User: The target is a bacterial DUF4326 domain-containing protein, possibly just one domain of it: MPEVFNLYHGDYPEAAVYIGRGSKYGNPFKVGVDGTRTQVIKLFCDQVLPKLDLRPLIGCDLLCFCHPKPCHGDPILKEVKRRHG

The binder is a nanobody, numbered sequentially along its chain, and starts as: QVQLVESGGGLVQPGGRLRLSCAASGFTDAPEWMQWYRQSPGTERELVAAINKSGDETDYGDSVKGRFTISRDNAKTTVYLEMNSLKPEDTATYYCSAIFDVRVYWGRGTQVTVSS

Predicted complex (target, then binder):
């Protein structure tokens, strides 16, 4: 099953896809500026995620700097499975 | 063709200084992130420092905070690592890395050896 890997360790799968800031899959809402971690993930899920084309992510592990806390990567994986699974 | 070429490694005494450089070529724009990782034999590769495209967001491994400084020059597509107060535990192969358009790219590494 696809997983979210963090970039603090260099032993993630070679084919994993970066989903963090600066990419088209990034969460534009910032913890401490736009809300708490839970709030910014909810904002992403409500306002960004529905608009994303997730077909390129089918079957892919994901990468970000979300260590070790919950991040938008988990909702992305769930939505890929819901739309395409 | 994307290439990342590290330079500036070498042998240095404890307490010494080194400056690593990584020249990147083949990118059509400045990478979203550039990073340094390091690895000693028998260990996992670990993040040393990362810097975003604008330079306003940086991150450092706990063991190097306050001693190492990452910077970048987007006009040259080059990332630097200033290493101060070097310790024997900093001995490793140092790898340059870049994140561009959802993909991660790696250099070949440069050796840093800190030995009394």
């Amino acid at each position: 099953m696809p997983e979210v890997f963090n970039l603090y360790h260099g032993d993630y799968p070679e084919a994993a896809v970066y989903i963090g800031r600066g990419s088209k899959y990034g969460n534009p809402f910032k913890v401490g500026v736009d809300g708490t971690r839970t709030q910014v993930i909810k904002l992403f899920c409500d306002q960004v995620l529905p608009k994303l084309d997730l077909r390129p992510l089918i079957g892919c592990d994901l990468l970000c700097f979300c260590h070790p806390k919950p991040c938008h990567g988990d909702p992305i994986l769930k939505e890929v499975k819901r739309r395409h699974g | 063709q994307v290439q990342l070429v590290e330079s500036g490694g070498g042998l240095v005494q404890p307490g010494g200084r080194l400056r690593l450089s990584c020249a990147a070529s083949g990118f059509t724009d400045a990478p979203e992130w550039m990073q340094w990782y390091r690895q000693s034999p028998g260990t996992e590769r670990e993040l040393v420092a990362a810097i975003n495209k604008s330079g306003d967001e940086t991150d450092y491994g706990d063991s190097v905070k306050g001693r190492f400084t990452i910077s970048r020059d987007n006009a040259k597509t080059t990332v630097y690592l200033e290493m101060n107060s070097l310790k024997p535990e900093d001995t490793a192969t140092y790898y340059c890395s870049a994140i561009f358009d959802v993909r991660v790219y790696w250099g070949r590494g440069t050796q840093v050896t800190v030995s009394s």

How does it sit on the target?

Advisor: It has no reliable placement, so its residues have no contacts to describe. All structures and binding outcomes here are computer predictions, not measurements.

User: Would D59E in CDR2 with I99R in CDR3 disrupt binding?

Advisor: Yes, predicted binding is weaker. The variant lengthens an acid and swaps a hydrophobic side chain for a charged one, but it has no dependable pose to explain the drop.

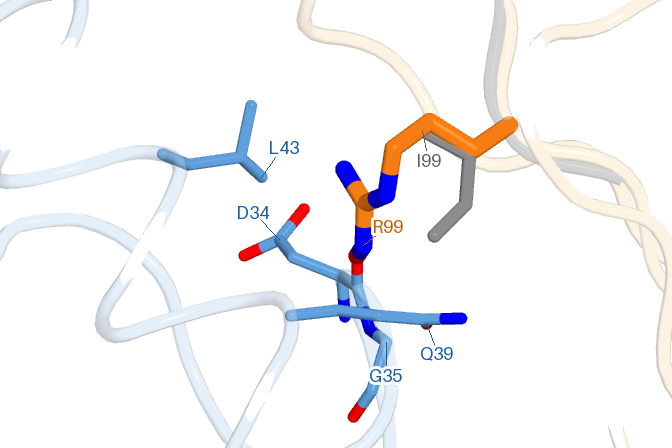
I99R near target Asp34, Gly35, Gln39 and Leu43, with the old binder overlaid on the new pose, the old side chain gray, the new one orange and target residues blue. These views use one predicted model apiece and draw its polar contacts as dashes; some don't hold up in repeat predictions, and the text doesn't count them.

User: What verdict would you give I99L with V102I, both in CDR3 of the starting design?

Advisor: Unfavourable; predicted binding goes down. Both mutations are conservative, and the binder's position stays uncertain.

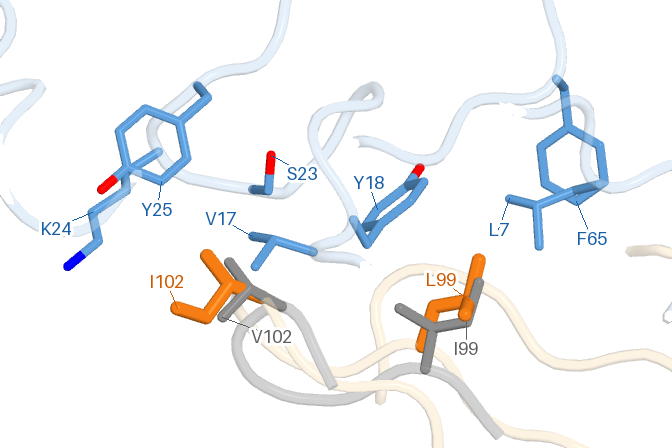
I99L and V102I with target Leu7, Val17, Tyr18, Tyr25 and Phe65.

User: What happens when the starting design carries E57D in CDR2 and I99F?

Advisor: Predicted binding deteriorates. With a shorter acid and a new aromatic ring, there is still no trustworthy interface to interpret.

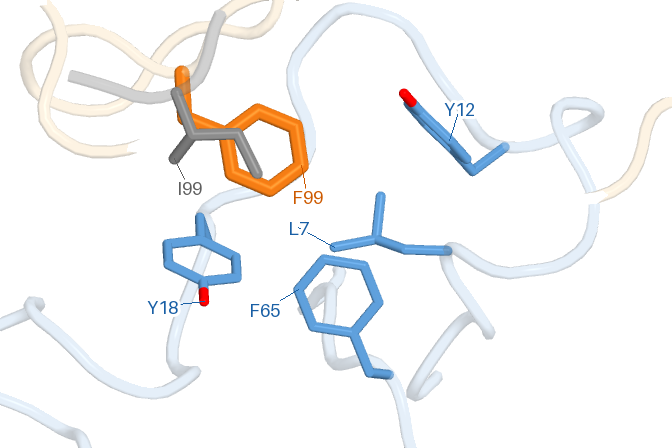
I99F with target Leu7, Tyr12, Tyr18 and Phe65.

User: Does the I99Y, V102A variant hold onto the target as well as the start?

Advisor: No, it is predicted to hold on less well. Enlarging one CDR3 side chain and trimming another leaves the pose unresolved, so the start remains the best design so far.

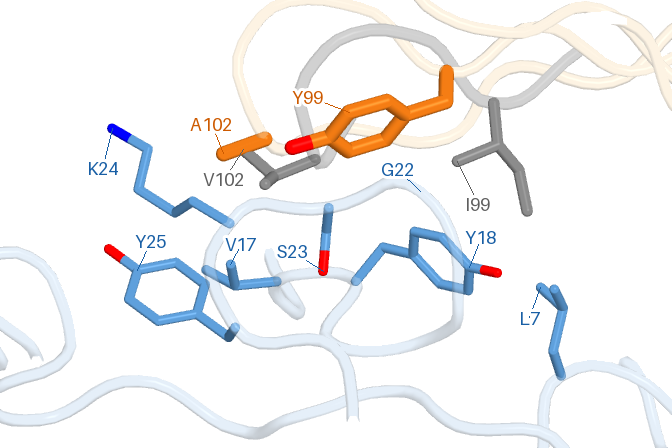
I99Y and V102A with target Leu7, Val17, Tyr18 and Tyr25.

User: If we make V102T and R103I in CDR3, do we lose affinity?

Advisor: No, we gain predicted affinity, and both mutations carry forward. A defined pose appears, with binder Thr102 resting against target Val17 and Tyr25 and forming a backbone-to-backbone hydrogen bond with Tyr18. Binder Ile103 has no consistent contact. Thr102 may anchor the loop, or losing the arginine may help indirectly; the pair cannot be separated.

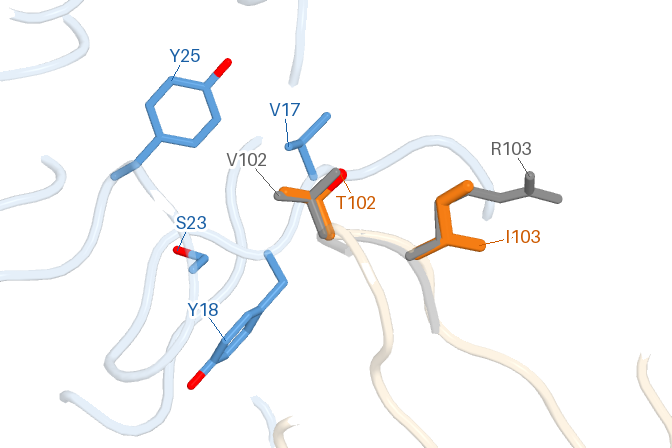
V102T and R103I with target Val17, Tyr18, Ser23 and Tyr25.

User: In this design, Trp33 in CDR1 lies against target Tyr18 and Phe65 and hydrogen bonds to Tyr18 and the Arg21 backbone. Would W33Y disrupt binding?

Advisor: Yes, predicted binding suffers, and the pose becomes uncertain. The smaller ring may be unable to reproduce those interactions in this setting. Trp33 stays.

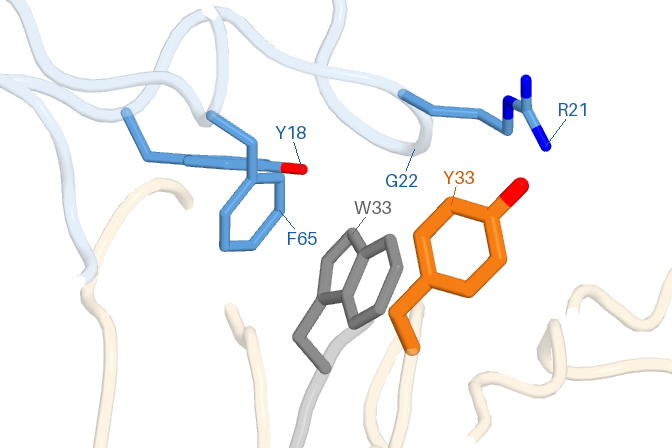
W33Y with target Tyr18, Arg21, Gly22 and Phe65.

User: Binder Ile99 sits against target Leu7 and Tyr18, and Thr102 against Val17 and Tyr25. What is your verdict on I99R with T102F?

Advisor: Very unfavourable; predicted binding falls sharply, and no reliable pose remains. A charge on a hydrophobic patch could be responsible, as could a bulky ring replacing threonine.

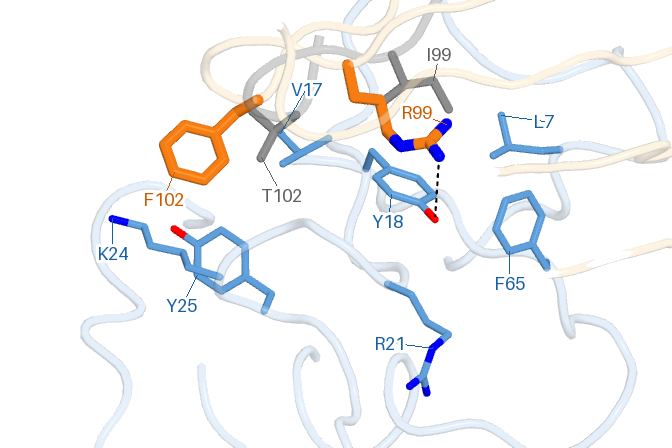
I99R and T102F with target Leu7, Val17, Tyr18, Tyr25 and Phe65.

User: What happens with I99L and T102G at those same two contacts?

Advisor: Predicted binding deteriorates greatly, and the placement is lost again. Leucine branches differently from isoleucine, while glycine removes a side chain and loosens the backbone. Either might unsettle CDR3.

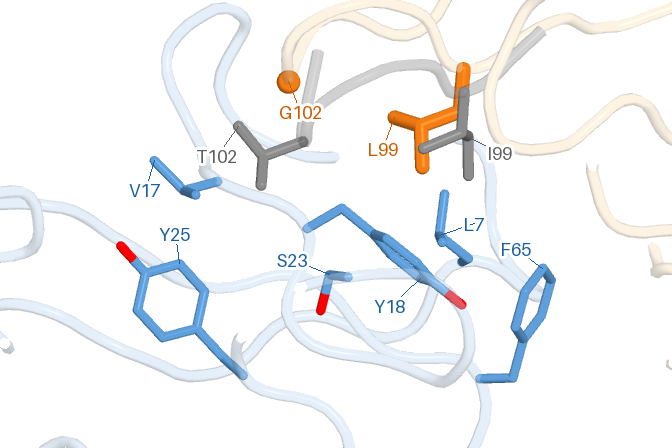
I99L and T102G with target Leu7, Val17, Tyr18, Tyr25 and Phe65.

User: Binder Glu57 forms salt bridges with target Arg21 and Lys30. Does a variant with E57I, plus I99M at the Leu7 and Tyr18 contact, hold on as well?

Advisor: No, its predicted hold is far weaker, with no settled pose. Isoleucine cannot form salt bridges, and flexible methionine may fit less snugly, but neither can be blamed alone. The V102T, R103I variant is still the best design so far.

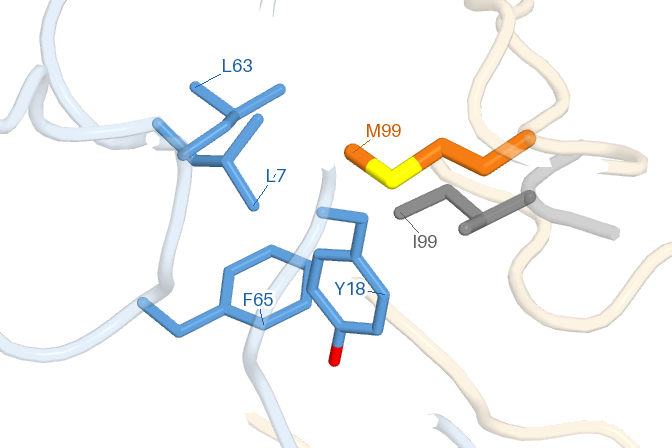
I99M with target Leu7, Tyr18, Leu63 and Phe65.

User: Binder Asp59 touches target Tyr8 and hydrogen bonds to it. If we make D59I, do we lose affinity?

Advisor: No, predicted affinity rises greatly, and D59I carries forward. Ile59 nestles against target Tyr8 and Phe65, an aromatic surface that probably suits a hydrocarbon better than a charge, which is costly to strip of water.

The wider interface shifts too. Binder Ile99 reaches target Phe65, Trp106 meets Gly10, and Arg45 gains a backbone hydrogen bond to Asp11. Meanwhile, binder Trp33 loses its packing on target Tyr18 and its bond to the Arg21 backbone, and Glu57 loses its salt bridge to Arg21.

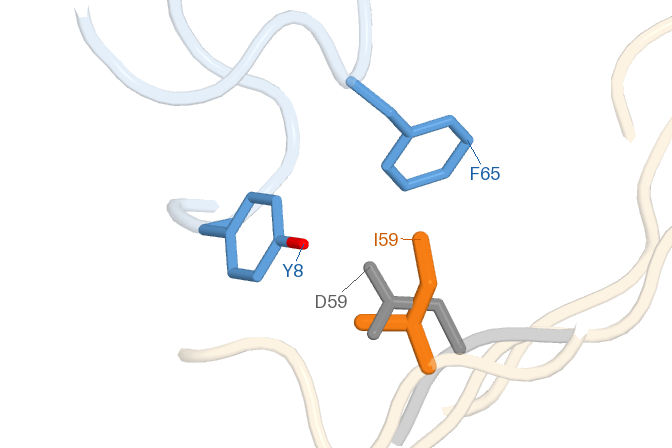
D59I with target Tyr8 and Phe65.

User: Binder Asp101 only grazes target Tyr18, Gly22, Ser23 and Lys24, while Thr102 keeps its contacts with Val17, Tyr18 and Tyr25. Would D101Y with T102W disrupt binding?

Advisor: Yes, severely, according to the prediction. Tyr101 only brushes target Tyr18 and Ser23. Trp102 keeps the backbone bond and the Val17 contact but loses Tyr25. Two large rings may be more than this loop can seat.

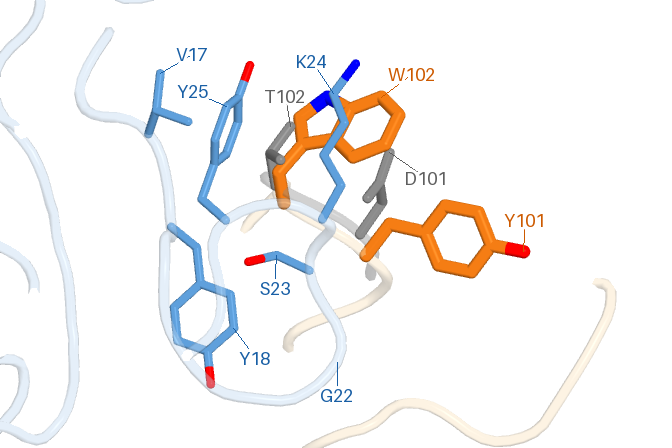
D101Y and T102W with target Val17, Tyr18, Ser23, Lys24 and Tyr25.

User: Binder Gln35, in CDR1, lightly touches target Phe65. How would you judge Q35R?

Advisor: Strongly unfavourable; predicted binding drops, and the pose is no longer dependable. A long, charged side chain probably fits poorly beside this hydrophobic surface, so even a light contact can be sensitive to change.

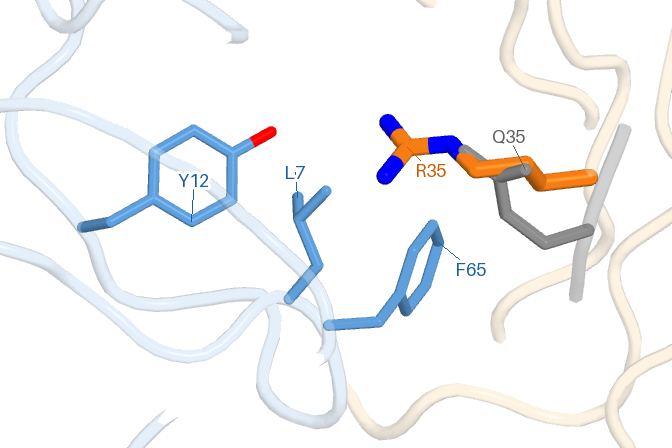
Q35R with target Leu7, Tyr12 and Phe65.

User: Binder Ile103 now just skims target Tyr18. What happens with I103P?

Advisor: Predicted binding deteriorates sharply. Pro103 skims target Glu14 instead. Binder Thr102 loses its backbone bond to Tyr18, Ile99 leaves Phe65, and Arg45 loses its bond to Asp11. Gains from binder Trp33, Tyr37 and Glu57, with target Tyr18, Tyr12 and Arg21 respectively, do not compensate. Proline probably bends the loop out of its pairing geometry.

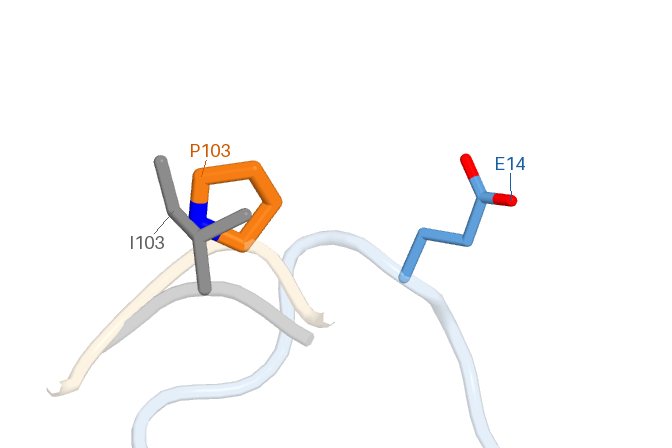
I103P near target Glu14, with the old binder overlaid on the new pose.

User: Back at the lightly touching Asp101 and the backbone-paired Thr102, does a D101L, T102P variant hold on as well?

Advisor: No, it is predicted to hold on far less well. Leu101 packs against target Tyr18 and Ser23, and binder Trp33 regains its Tyr18 packing. But Pro102 makes only glancing contact with target Ala16, Val17 and Tyr18, and its backbone bond is gone, as is binder Arg45's bond to Asp11. Proline has no backbone NH to donate, making it the likelier cause.

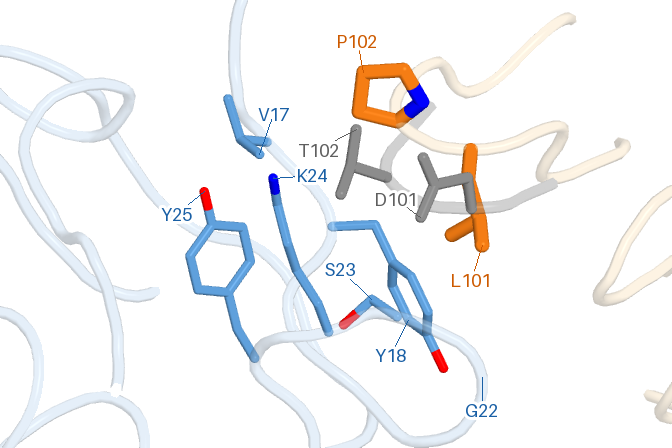
D101L and T102P with target Val17, Tyr18, Ser23 and Tyr25.

User: Binder Val104 rests on target Tyr12, and Thr102 on Val17 and Tyr25. Do we lose affinity with T102I and V104M?

Advisor: Yes, predicted affinity falls. Ile102 preserves threonine's contacts, and Met104 touches target Leu7 as well as Tyr12, but binder Trp106 leaves Gly10. The longer methionine may nudge that region, though the contacts do not clearly explain the loss.

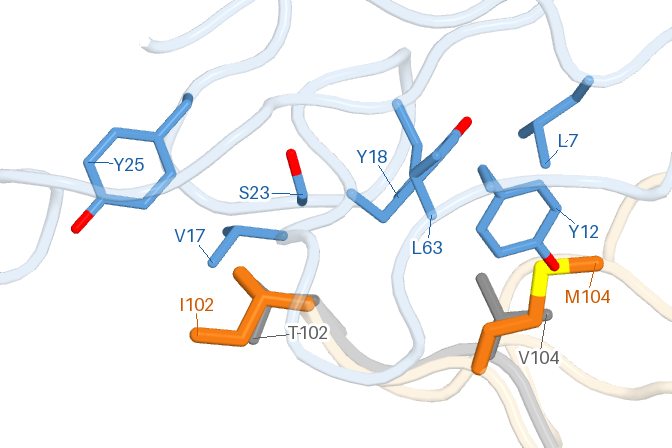
T102I and V104M with target Leu7, Tyr12, Val17, Tyr18 and Tyr25.

User: Binder Ile99 sits against target Tyr18 and Phe65 in the best design so far. Would I99F alone disrupt binding?

Advisor: Yes, the predicted loss is large, and the binder has no reliable placement. Phenylalanine is hydrophobic too, so this site probably selects for shape and suits a compact, branched side chain.

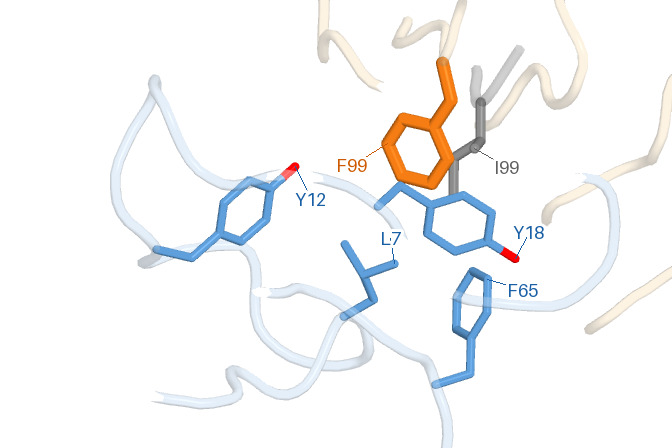
I99F with target Leu7, Tyr12, Tyr18 and Phe65.

User: What verdict would you give T102L alone, at the contact with target Val17, Tyr18 and Tyr25?

Advisor: Neutral; predicted binding is about flat. Leu102 keeps the packing and the backbone bond, suggesting that threonine's hydroxyl is dispensable. Binder Trp33 recovers its Tyr18 packing and Arg21 backbone bond, and Glu57 its Arg21 salt bridge, with no net benefit. Thr102 stays.

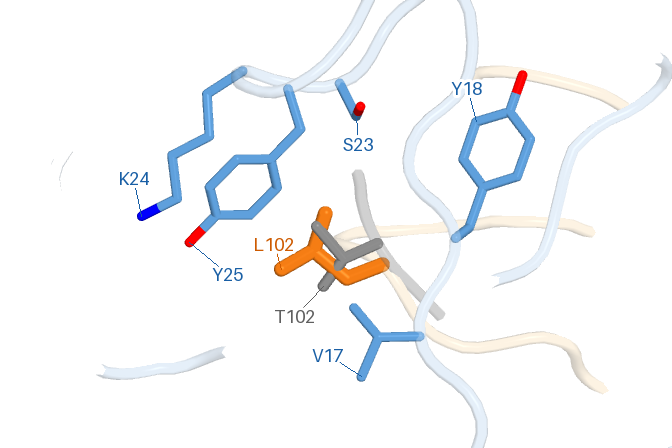
T102L with target Val17, Tyr18, Ser23, Lys24 and Tyr25.

User: Binder Glu32, in CDR1, lies against target Gly22, and Asp101 grazes that same stretch. What happens with E32I and D101L?

Advisor: Predicted binding stays roughly level, so neither is kept. Ile32 contacts target Tyr18 and Gly22, Leu101 brushes Tyr18 and Ser23, and binder Trp33 packs against Tyr18 again. Hydrophobic side chains seem to add little at this edge. That Leu101 is tolerated here also points to proline as the problem in the D101L, T102P variant.

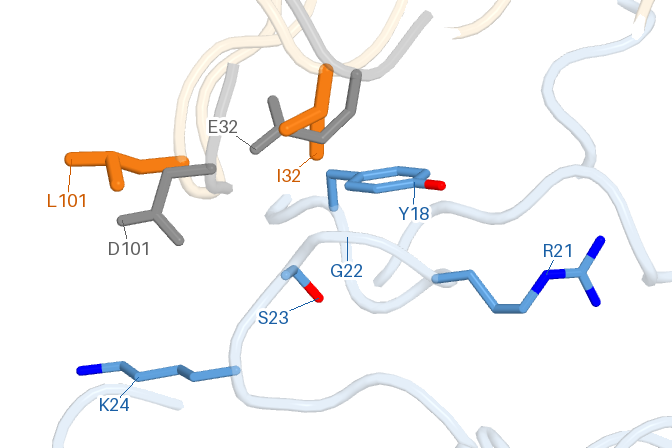
E32I and D101L with target Tyr18, Arg21, Gly22, Ser23 and Lys24.

User: With Ile59 in place, binder Trp33 hydrogen bonds to target Tyr18 and touches Phe65, while Thr58 in CDR2 has no consistent contact. Does a W33Y, T58I variant hold on as well?

Advisor: Yes, and it is predicted to hold on even better, so both mutations are kept. Tyr33 packs against target Tyr18 and Phe65 without the hydrogen bond. Ile58 has no lasting contact, and binder Val104 leaves Tyr12.

W33Y alone is unfavourable in the earlier design. After D59I, tryptophan has already lost its bond to the target's Arg21 backbone, so replacing it may cost less. Ile58 could also help indirectly by shaping CDR2, so neither mutation can take sole credit.

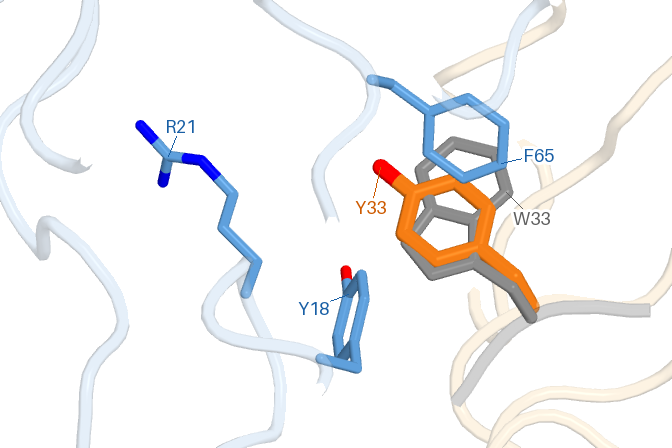
W33Y with target Tyr18, Arg21 and Phe65.

User: Which design is best overall?

Advisor: The one carrying W33Y, T58I, D59I, V102T and R103I. It has a confidently modelled interface and far better predicted binding than the start.

Its sequence is: QVQLVESGGGLVQPGGRLRLSCAASGFTDAPEYMQWYRQSPGTERELVAAINKSGDEIIYGDSVKGRFTISRDNAKTTVYLEMNSLKPEDTATYYCSAIFDTIVYWGRGTQVTVSS

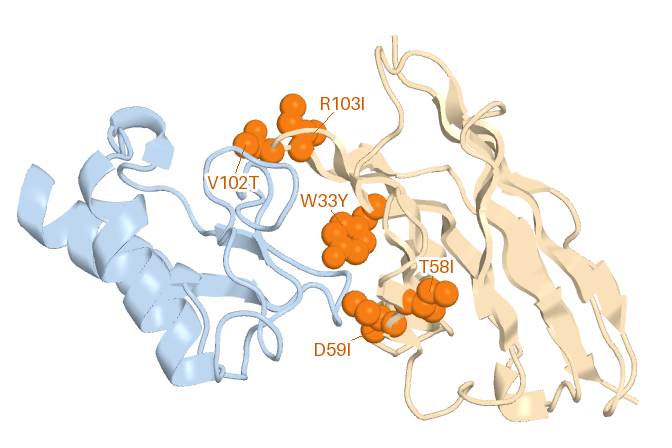
The whole final complex, with the target pale blue, the binder pale orange and side chains that differ from the start as orange spheres.

User: What does this target want from a binder?

Advisor: The predictions favor hydrophobic cover for target Tyr8, Tyr18 and Phe65. Binder Ile59 meets Tyr8 and Phe65, and it is the clearest single gain. Tyr33 and Ile99 meet Tyr18 and Phe65, with Leu47 and Ala50 also against Phe65. Position 33 has an aromatic ring throughout, and the preferred one seems to depend on its surroundings. Position 99 favors isoleucine: every variant replacing it fares worse, though only phenylalanine is tried alone.

Backbone pairing also appears important. Position 102 bonds to target Tyr18 and suits a modest side chain, threonine or leucine, against Val17 and Tyr25. The framework contributes too, though no mutation tests it: binder Leu47 and Arg45 pair with the backbones of target Tyr8 and Gly10, Tyr37 bonds to the Leu7 backbone, and Trp106 lies against Gly10 and Tyr12.

The predictions disfavor charge near the aromatic patch, as with Arg35 or Asp59, along with proline at 103 and probably at 102. Variants with large rings at 99 or 102 also fare poorly, and extra hydrophobicity at 32 and 101 brings no predicted gain.